# Side-Chain Swaps in a Minibinder Against a Mammalian Triacylglycerol Lipase

Target, triacylglycerol lipase: MLPSWTVGLLLLASVRGKEICYGHLGCFSDEKPWCGTLQRPLKLFPWDPKNIDTRFLLYTNENPNNFQLITATDLSTVEASNFQLDRKTRFIIHGFIDNGEESWLSDMCKKLFEVEKVNCICVDWKCGARTLYSQAVQNTRVVGAEIAFFIQNLAWVPCGFCPLPLFKDEMGTAPFRRPTV

Starting binder: MEKIEEKLKEYMLEEFGVKEDAELYFAGGWVNEEGNVAYEFYLKSGDREFSVFYVMRKGKSPVIVAIEL

Every structure and effect reported here was computed rather than measured.

## Glutamate 15 to leucine, tyrosine 42 to leucine

With these two swaps in the starting binder, predicted affinity fell sharply. Glu15, on the binder's helix, had lain near the like-charged target Glu170; leucine removed that charge but found no steady partner. On the second strand, Leu42 still met target Pro33 and Trp34, in a shifted pose. Flat rings stack well against proline and tryptophan, so losing the tyrosine ring may have been costly.

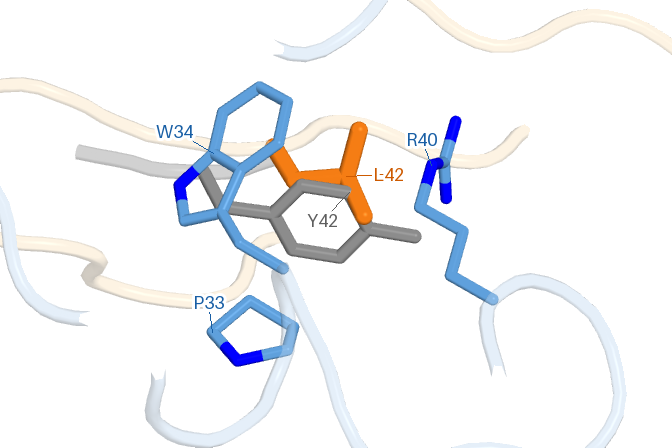
Tyrosine 42 to leucine beside target Pro33, Trp34 and Arg40, with the old side chain gray, the new one orange and target residues blue. Throughout, dashed lines are the polar contacts of just the one model drawn; the discussion ignores those that don't recur across predictions.

## Tyrosine 42 to valine, alanine 66 to aspartate, isoleucine 67 to threonine

The modelled interaction with this mutant suffered badly, and no reliable pose emerged. Besides removing the ring at 42, the swaps made the binder's fourth strand more polar. Ala66 had no steady partner, but Ile67 had rested against target Ile93, Thr140 and Val143, a largely nonpolar patch that probably suited threonine less.

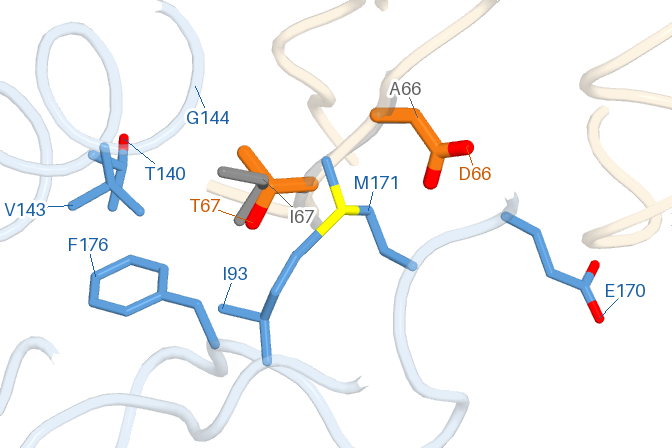
Isoleucine 67 to threonine and alanine 66 to aspartate, overlaid on the earlier pose near target Ile93, Thr140 and Val143.

## Tyrosine 42 to methionine, alanine 66 to leucine

In predicted binding, this pair was a large step backward from the running best. The mutant could not be placed with confidence. Methionine is hydrophobic but flexible, and perhaps a poor substitute for a ring against target Pro33 and Trp34, although the added bulk at 66 could also have been responsible.

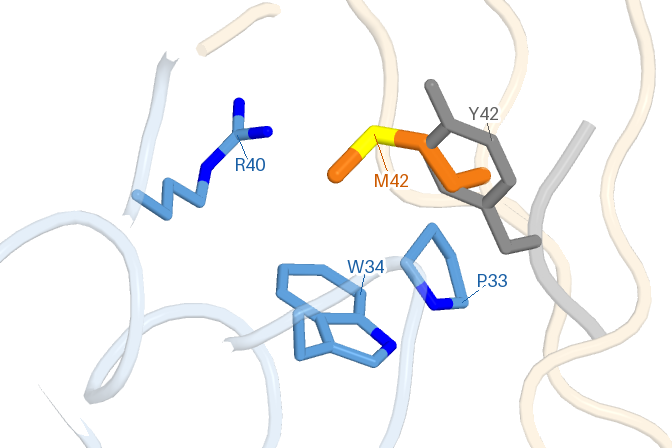
Tyrosine 42 to methionine near target Pro33, Trp34 and Arg40.

## Glutamate 15 to aspartate, glutamate 49 to isoleucine

What these swaps did to computed binding was weaken it greatly, leaving the pose uncertain. Aspartate retained the negative charge that had lain near target Glu170. Isoleucine removed the third-strand carboxylate that had formed salt bridges with target Arg40 and Arg178, a plausible source of the loss.

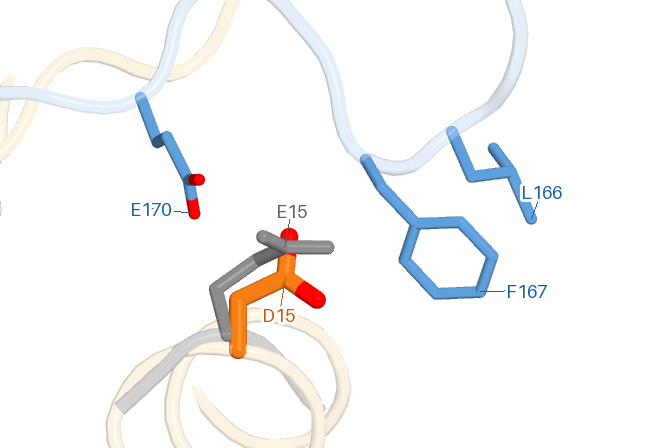
Glutamate 15 to aspartate, overlaid on the earlier pose near target Leu166, Phe167 and Glu170.

## Glutamate 15 to phenylalanine, alanine 38 to leucine

When these swaps entered the running best, predicted binding was severely weakened. Phe15 made no lasting contact. Ala38, on the second strand, had only grazed target Gln152, whereas leucine reached target Ala148. The pose moved, and binder Met56 lost its backbone hydrogen bond to Gln152. The larger side chain may have pushed the sheet out of position.

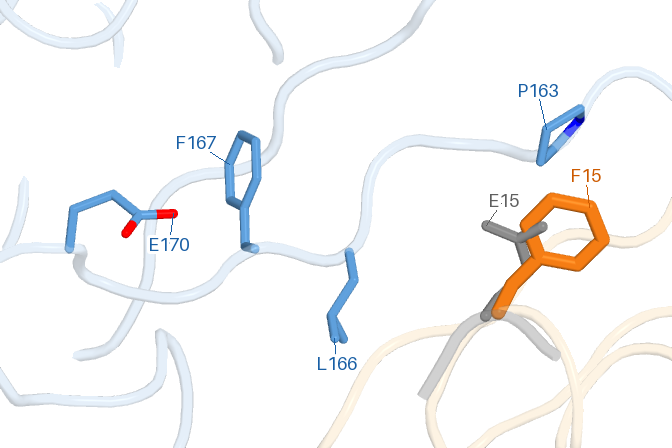
Glutamate 15 to phenylalanine near target Leu166, Phe167 and Glu170.

## Glutamate 40 to serine, methionine 56 to glutamate

It seemed from the prediction that this pair left affinity much lower. The binder's second-strand Glu40 had lain against target Trp34 and paired with target Arg141; short, neutral serine merely brushed Trp34. Glu56 kept the backbone bond to target Gln152. As the pose shifted, binder Ser51, Phe53 and Arg57 each lost a contact, suggesting that Glu40 had helped seat the sheet.

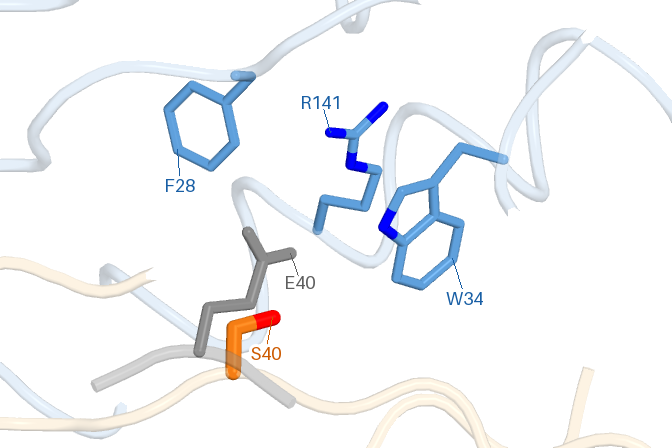
Glutamate 40 to serine near target Phe28, Trp34 and Arg141.

## Glutamate 49 to methionine, methionine 56 to leucine, leucine 69 to phenylalanine

With these three swaps, expected affinity dropped steeply, and no dependable pose was found. Methionine could not replace the salt bridges of binder Glu49. Met56 had bonded through its backbone, which leucine could in principle also do. At the binder's C terminus, phenylalanine may have been too bulky where Leu69 had met target Val137 and Thr140.

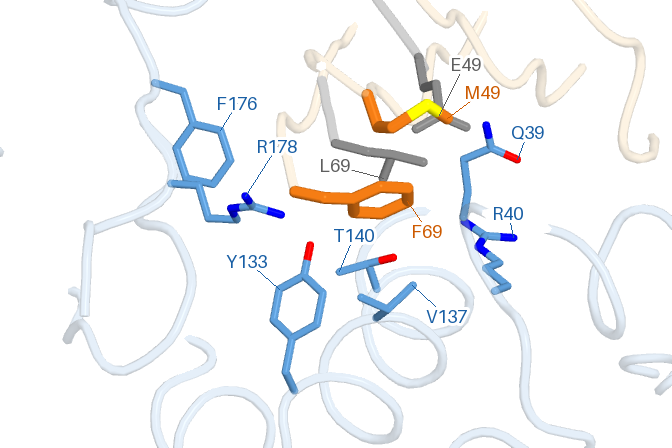
Leucine 69 to phenylalanine and glutamate 49 to methionine near target Arg40, Val137, Thr140 and Arg178.

## Phenylalanine 16 to histidine, glutamate 49 to glutamine

The predicted interaction suffered heavily in this mutant, whose placement was uncertain. Glutamine has nearly the shape of glutamate, so the result hinted that charge mattered beside target Arg40 and Arg178. However, binder Phe16, a helix residue without a steady target contact, might have been supporting the fold.

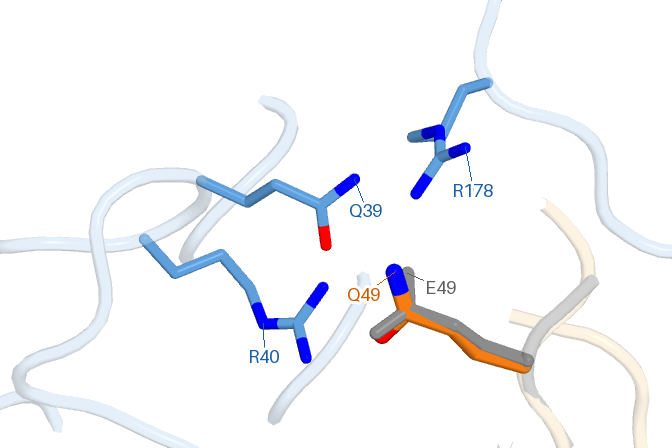
Glutamate 49 to glutamine, overlaid on the earlier pose near target Gln39, Arg40 and Arg178.

## Glutamate 34 to asparagine, glutamate 40 to lysine

For modelled binding, these swaps were a major setback relative to the running best. No trustworthy pose resulted. Binder Glu34 lay in a loop with no steady partner, making position 40 the likelier cause: lysine put a positive charge where glutamate had paired with the target's positive Arg141.

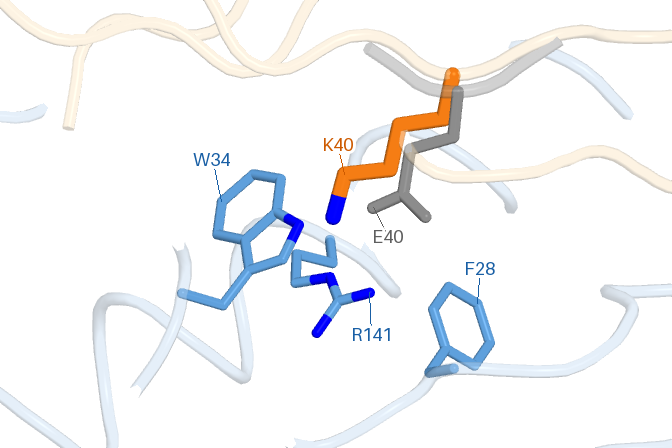
Glutamate 40 to lysine, overlaid on the earlier pose near target Phe28, Trp34 and Arg141.

## Glutamate 14 to glutamine, glutamate 15 to tryptophan

What this pair did to predicted binding was leave it about as it was, and the running best was retained. Position 14 had no steady contact before or after. In a shifted pose, Trp15 lightly touched target Lys168 and Gly172. Removing the like charge near target Glu170 thus brought no evident benefit.

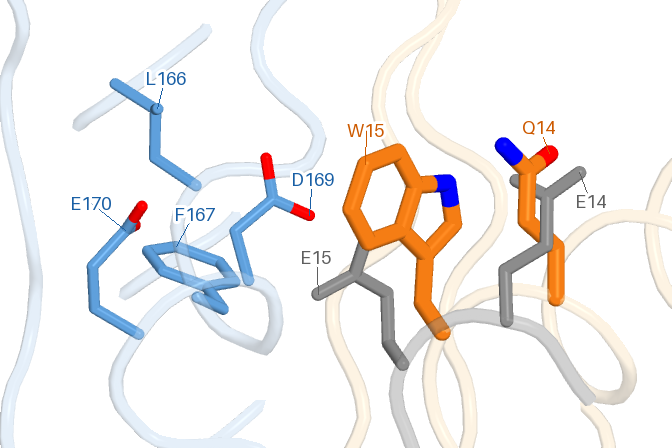
Glutamate 15 to tryptophan and glutamate 14 to glutamine near target Phe167, Asp169 and Glu170.

## Phenylalanine 41 to tyrosine, methionine 56 to lysine

When these swaps were introduced, computed binding was weakened. Either ring at second-strand position 41 only skimmed target Trp34. Lys56 lost the backbone bond to target Gln152, and binder Leu69 moved from target Thr140 toward Trp34. Because that bond did not involve the side chain, any effect of lysine on it was probably indirect.

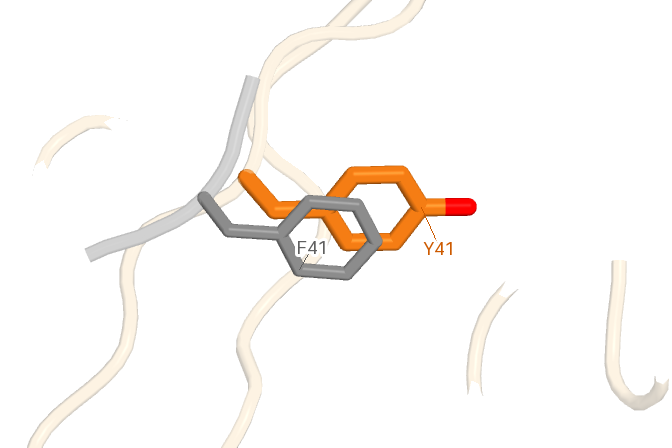
Phenylalanine 41 to tyrosine, with no target residue near enough to draw.

## Serine 51 to leucine, alanine 66 to proline

These swaps appeared to leave predicted affinity far lower, with no reliable pose. Ser51, on the third strand, had sat against target Trp34, where leucine may have been too long. Proline lacks the amide hydrogen used in strand pairing, so it could equally have disrupted the binder's sheet.

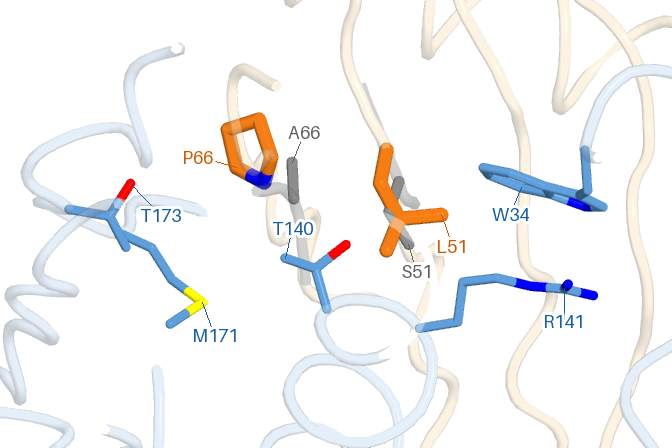
Serine 51 to leucine and alanine 66 to proline near target Trp34, Thr140 and Arg141.

## Tryptophan 30 to threonine, glutamate 40 to serine

With this combination, expected affinity decreased. The binder's first-strand Trp30 had hydrogen-bonded to the backbone of target His24 and covered Leu25, Gly26, Ala145 and Ala148; threonine just reached Leu25. Ser40 again gave up the salt bridge to target Arg141. Binder Ser51 and Phe53 lost the same contacts as in the earlier Ser40 mutant, suggesting that serine contributed to the shift.

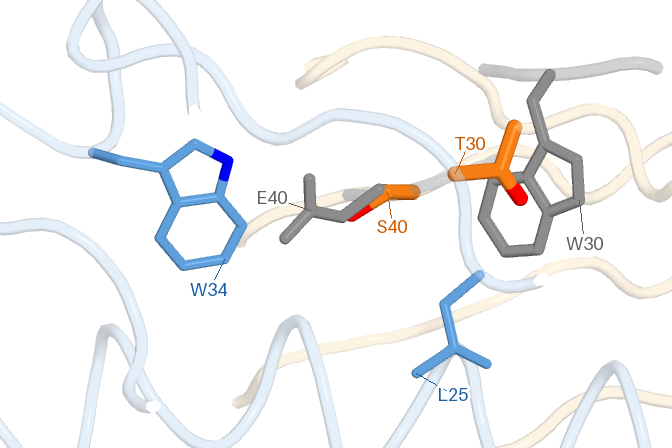
Tryptophan 30 to threonine and glutamate 40 to serine near target Leu25 and Trp34, with the old binder overlaid on the new pose.

## Glutamate 15 to aspartate, leucine 69 to valine

The modelled interaction with this mutant suffered. Asp15 had no steady partner. Val69 kept target Val137 and Thr140, added Tyr133 and formed a backbone hydrogen bond with Phe96. Binder Asn32, Lys44 and Glu49 also gained hydrogen bonds in the shifted pose, while Ser51 left target Trp34. These mostly added contacts did not explain the decline.

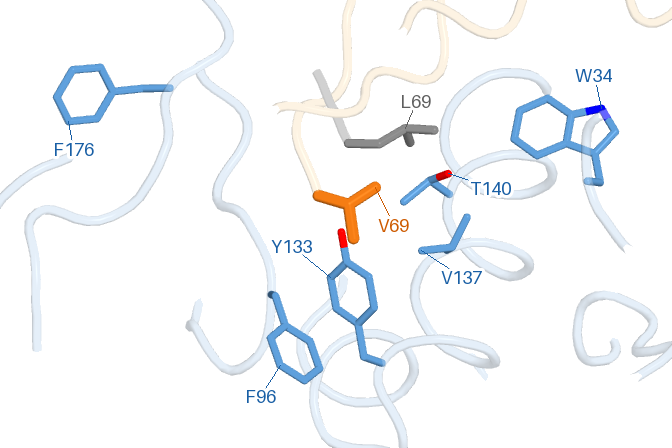
Leucine 69 to valine near target Phe96, Tyr133, Val137 and Thr140.

## Glutamate 6 to arginine, tryptophan 30 to threonine

In predicted binding, this pair was an improvement, and the mutant became the running best. Helix position 6 had no steady target contact before or after. Thr30 gave up the tryptophan's broad coverage but packed against target Leu25 and hydrogen-bonded to Gln152 through both backbone and side chain.

The binder settled differently. Its Asn32 bonded to target Gln152 and Asn153, and its Asn36 to Gln152, while the backbone bonds from Val37 and Met56 and the Glu40 salt bridge disappeared. A small polar residue may have let this edge of the sheet engage the target's helix. Yet threonine had fared worse alongside Ser40, and neither swap was tested alone.

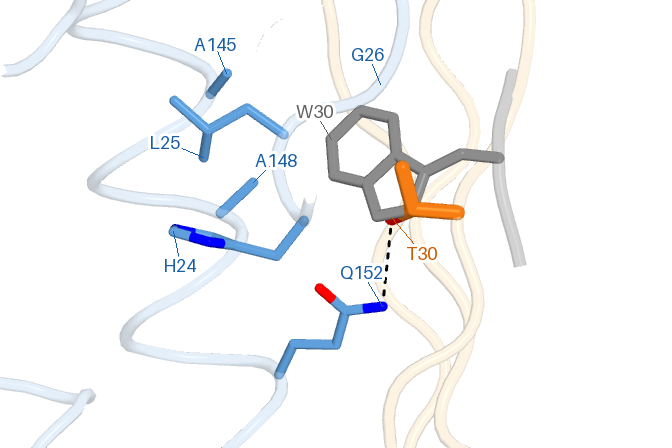
Tryptophan 30 to threonine near target His24, Leu25, Ala148 and Gln152.

## Tyrosine 42 to phenylalanine, leucine 69 to isoleucine

What these swaps did to computed binding was leave it essentially unchanged, so the running best kept only Arg6 and Thr30. Phe42 still lay against target Pro33 and Trp34, suggesting that the hydroxyl was dispensable. Ile69 kept target Trp34 and Val137, and packed against target Arg40 where leucine had made a backbone bond. Binder Glu40 regained its salt bridge, while Glu49 lost a bond to target Gln39 and Ile67 left target Gly144.

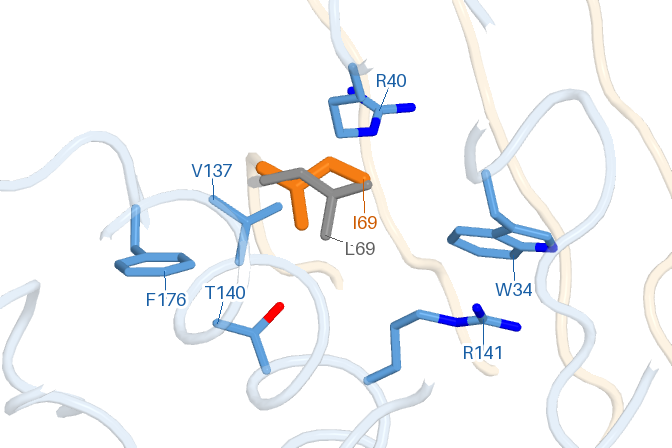
Leucine 69 to isoleucine near target Trp34, Arg40 and Val137.

## Alanine 27 to tyrosine, valine 37 to leucine, phenylalanine 53 to tryptophan

When these three swaps entered the running best, predicted binding was greatly weakened. First-strand Ala27 had touched target Trp34; tyrosine added Pro33, Arg141 and hydrogen bonds to Ser29. Position 37 still only grazed target Gln152. On the third strand, Trp53 kept target Gly144 and Ala145 but lost Ala148. Despite gains at binder Met56 and Ile67, Thr30 and Asn32 each lost a bond to Gln152, so the larger rings may have levered that edge away.

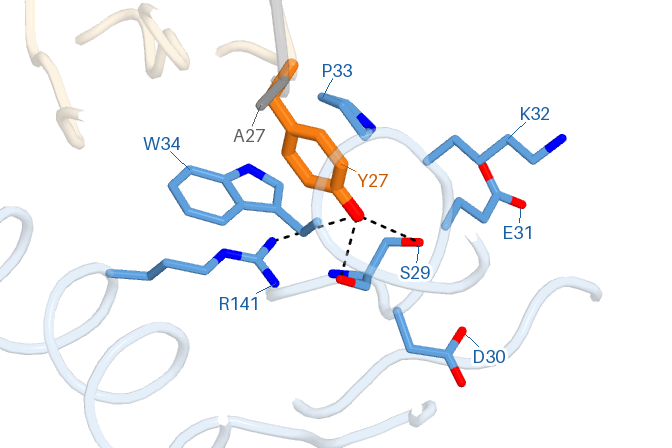
Alanine 27 to tyrosine near target Ser29, Pro33, Trp34 and Arg141, with the old binder overlaid on the new pose.

## Glycine 29 to serine, tyrosine 42 to phenylalanine, serine 51 to valine

These swaps seemed to leave predicted affinity higher, and all three were carried forward. First-strand position 29 had no steady contact either way. Phe42 preserved the packing on target Pro33 and Trp34, and Val51 offered Trp34 a compact, nonpolar side chain. In the adjusted pose, binder Ile67 traded target Gly144 for Ile93, and Glu49 lost its bond to target Gln39. Serine and valine both suit strands better than the residues they replaced and may have steadied the sheet, but no swap was isolated.

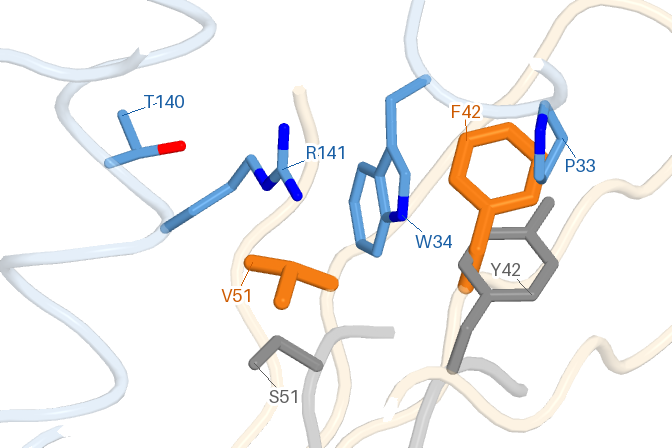
Tyrosine 42 to phenylalanine and serine 51 to valine near target Pro33, Trp34 and Arg141.

## The best design

The last mutant was best overall, carrying Arg6, Ser29, Thr30, Phe42 and Val51. It had a confidently modelled interface and far better predicted binding than the starting binder.

Final sequence: MEKIERKLKEYMLEEFGVKEDAELYFAGSTVNEEGNVAYEFFLKSGDREFVVFYVMRKGKSPVIVAIEL

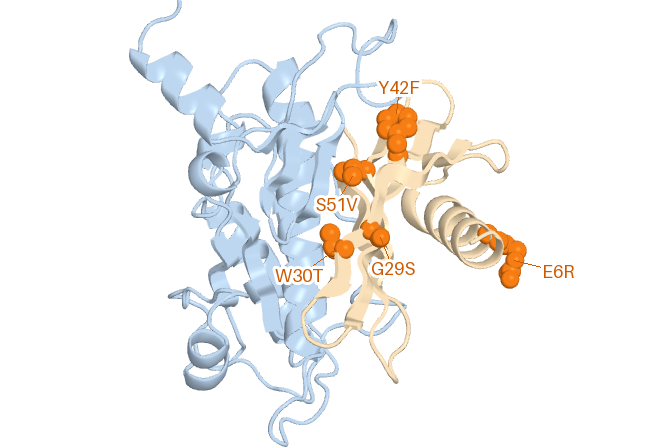
The final complex, with the target pale blue, the binder pale orange and the side chains that differ from the start as orange spheres.

## What the predictions favored

Because swaps always came in groups, these preferences are inferences. Around target Pro33 and Trp34, the predictions favored an aromatic ring at binder position 42, flanked by compact Ala27 and Val51. Along the target helix from Val137 to Ala155, they favored a largely hydrophobic sheet surface: binder Phe53 over Gly144, Ala145 and Ala148, valines 55, 63 and 65 against Ile147 and Ile151, and Leu69 on Val137. Binder Ile67 reached the neighboring target Ile93.

Polar side chains suited the margins. Binder Asn32 and Asn36 hydrogen-bonded around target Gln152, with small Thr30 nearby on target Leu25, while binder Glu49 paired with target Arg40. Every mutant replacing Glu49 or Glu40 fared worse, although the Glu40 salt bridge itself was absent from the final interface.

The predictions argued against removing those glutamates, losing the ring at 42, or adding bulk at 27, 38 or 53. Mutants altered at 56 or 66 also fared poorly. Added contacts alone were an unreliable guide, since a local gain often came with a shift of the whole binder.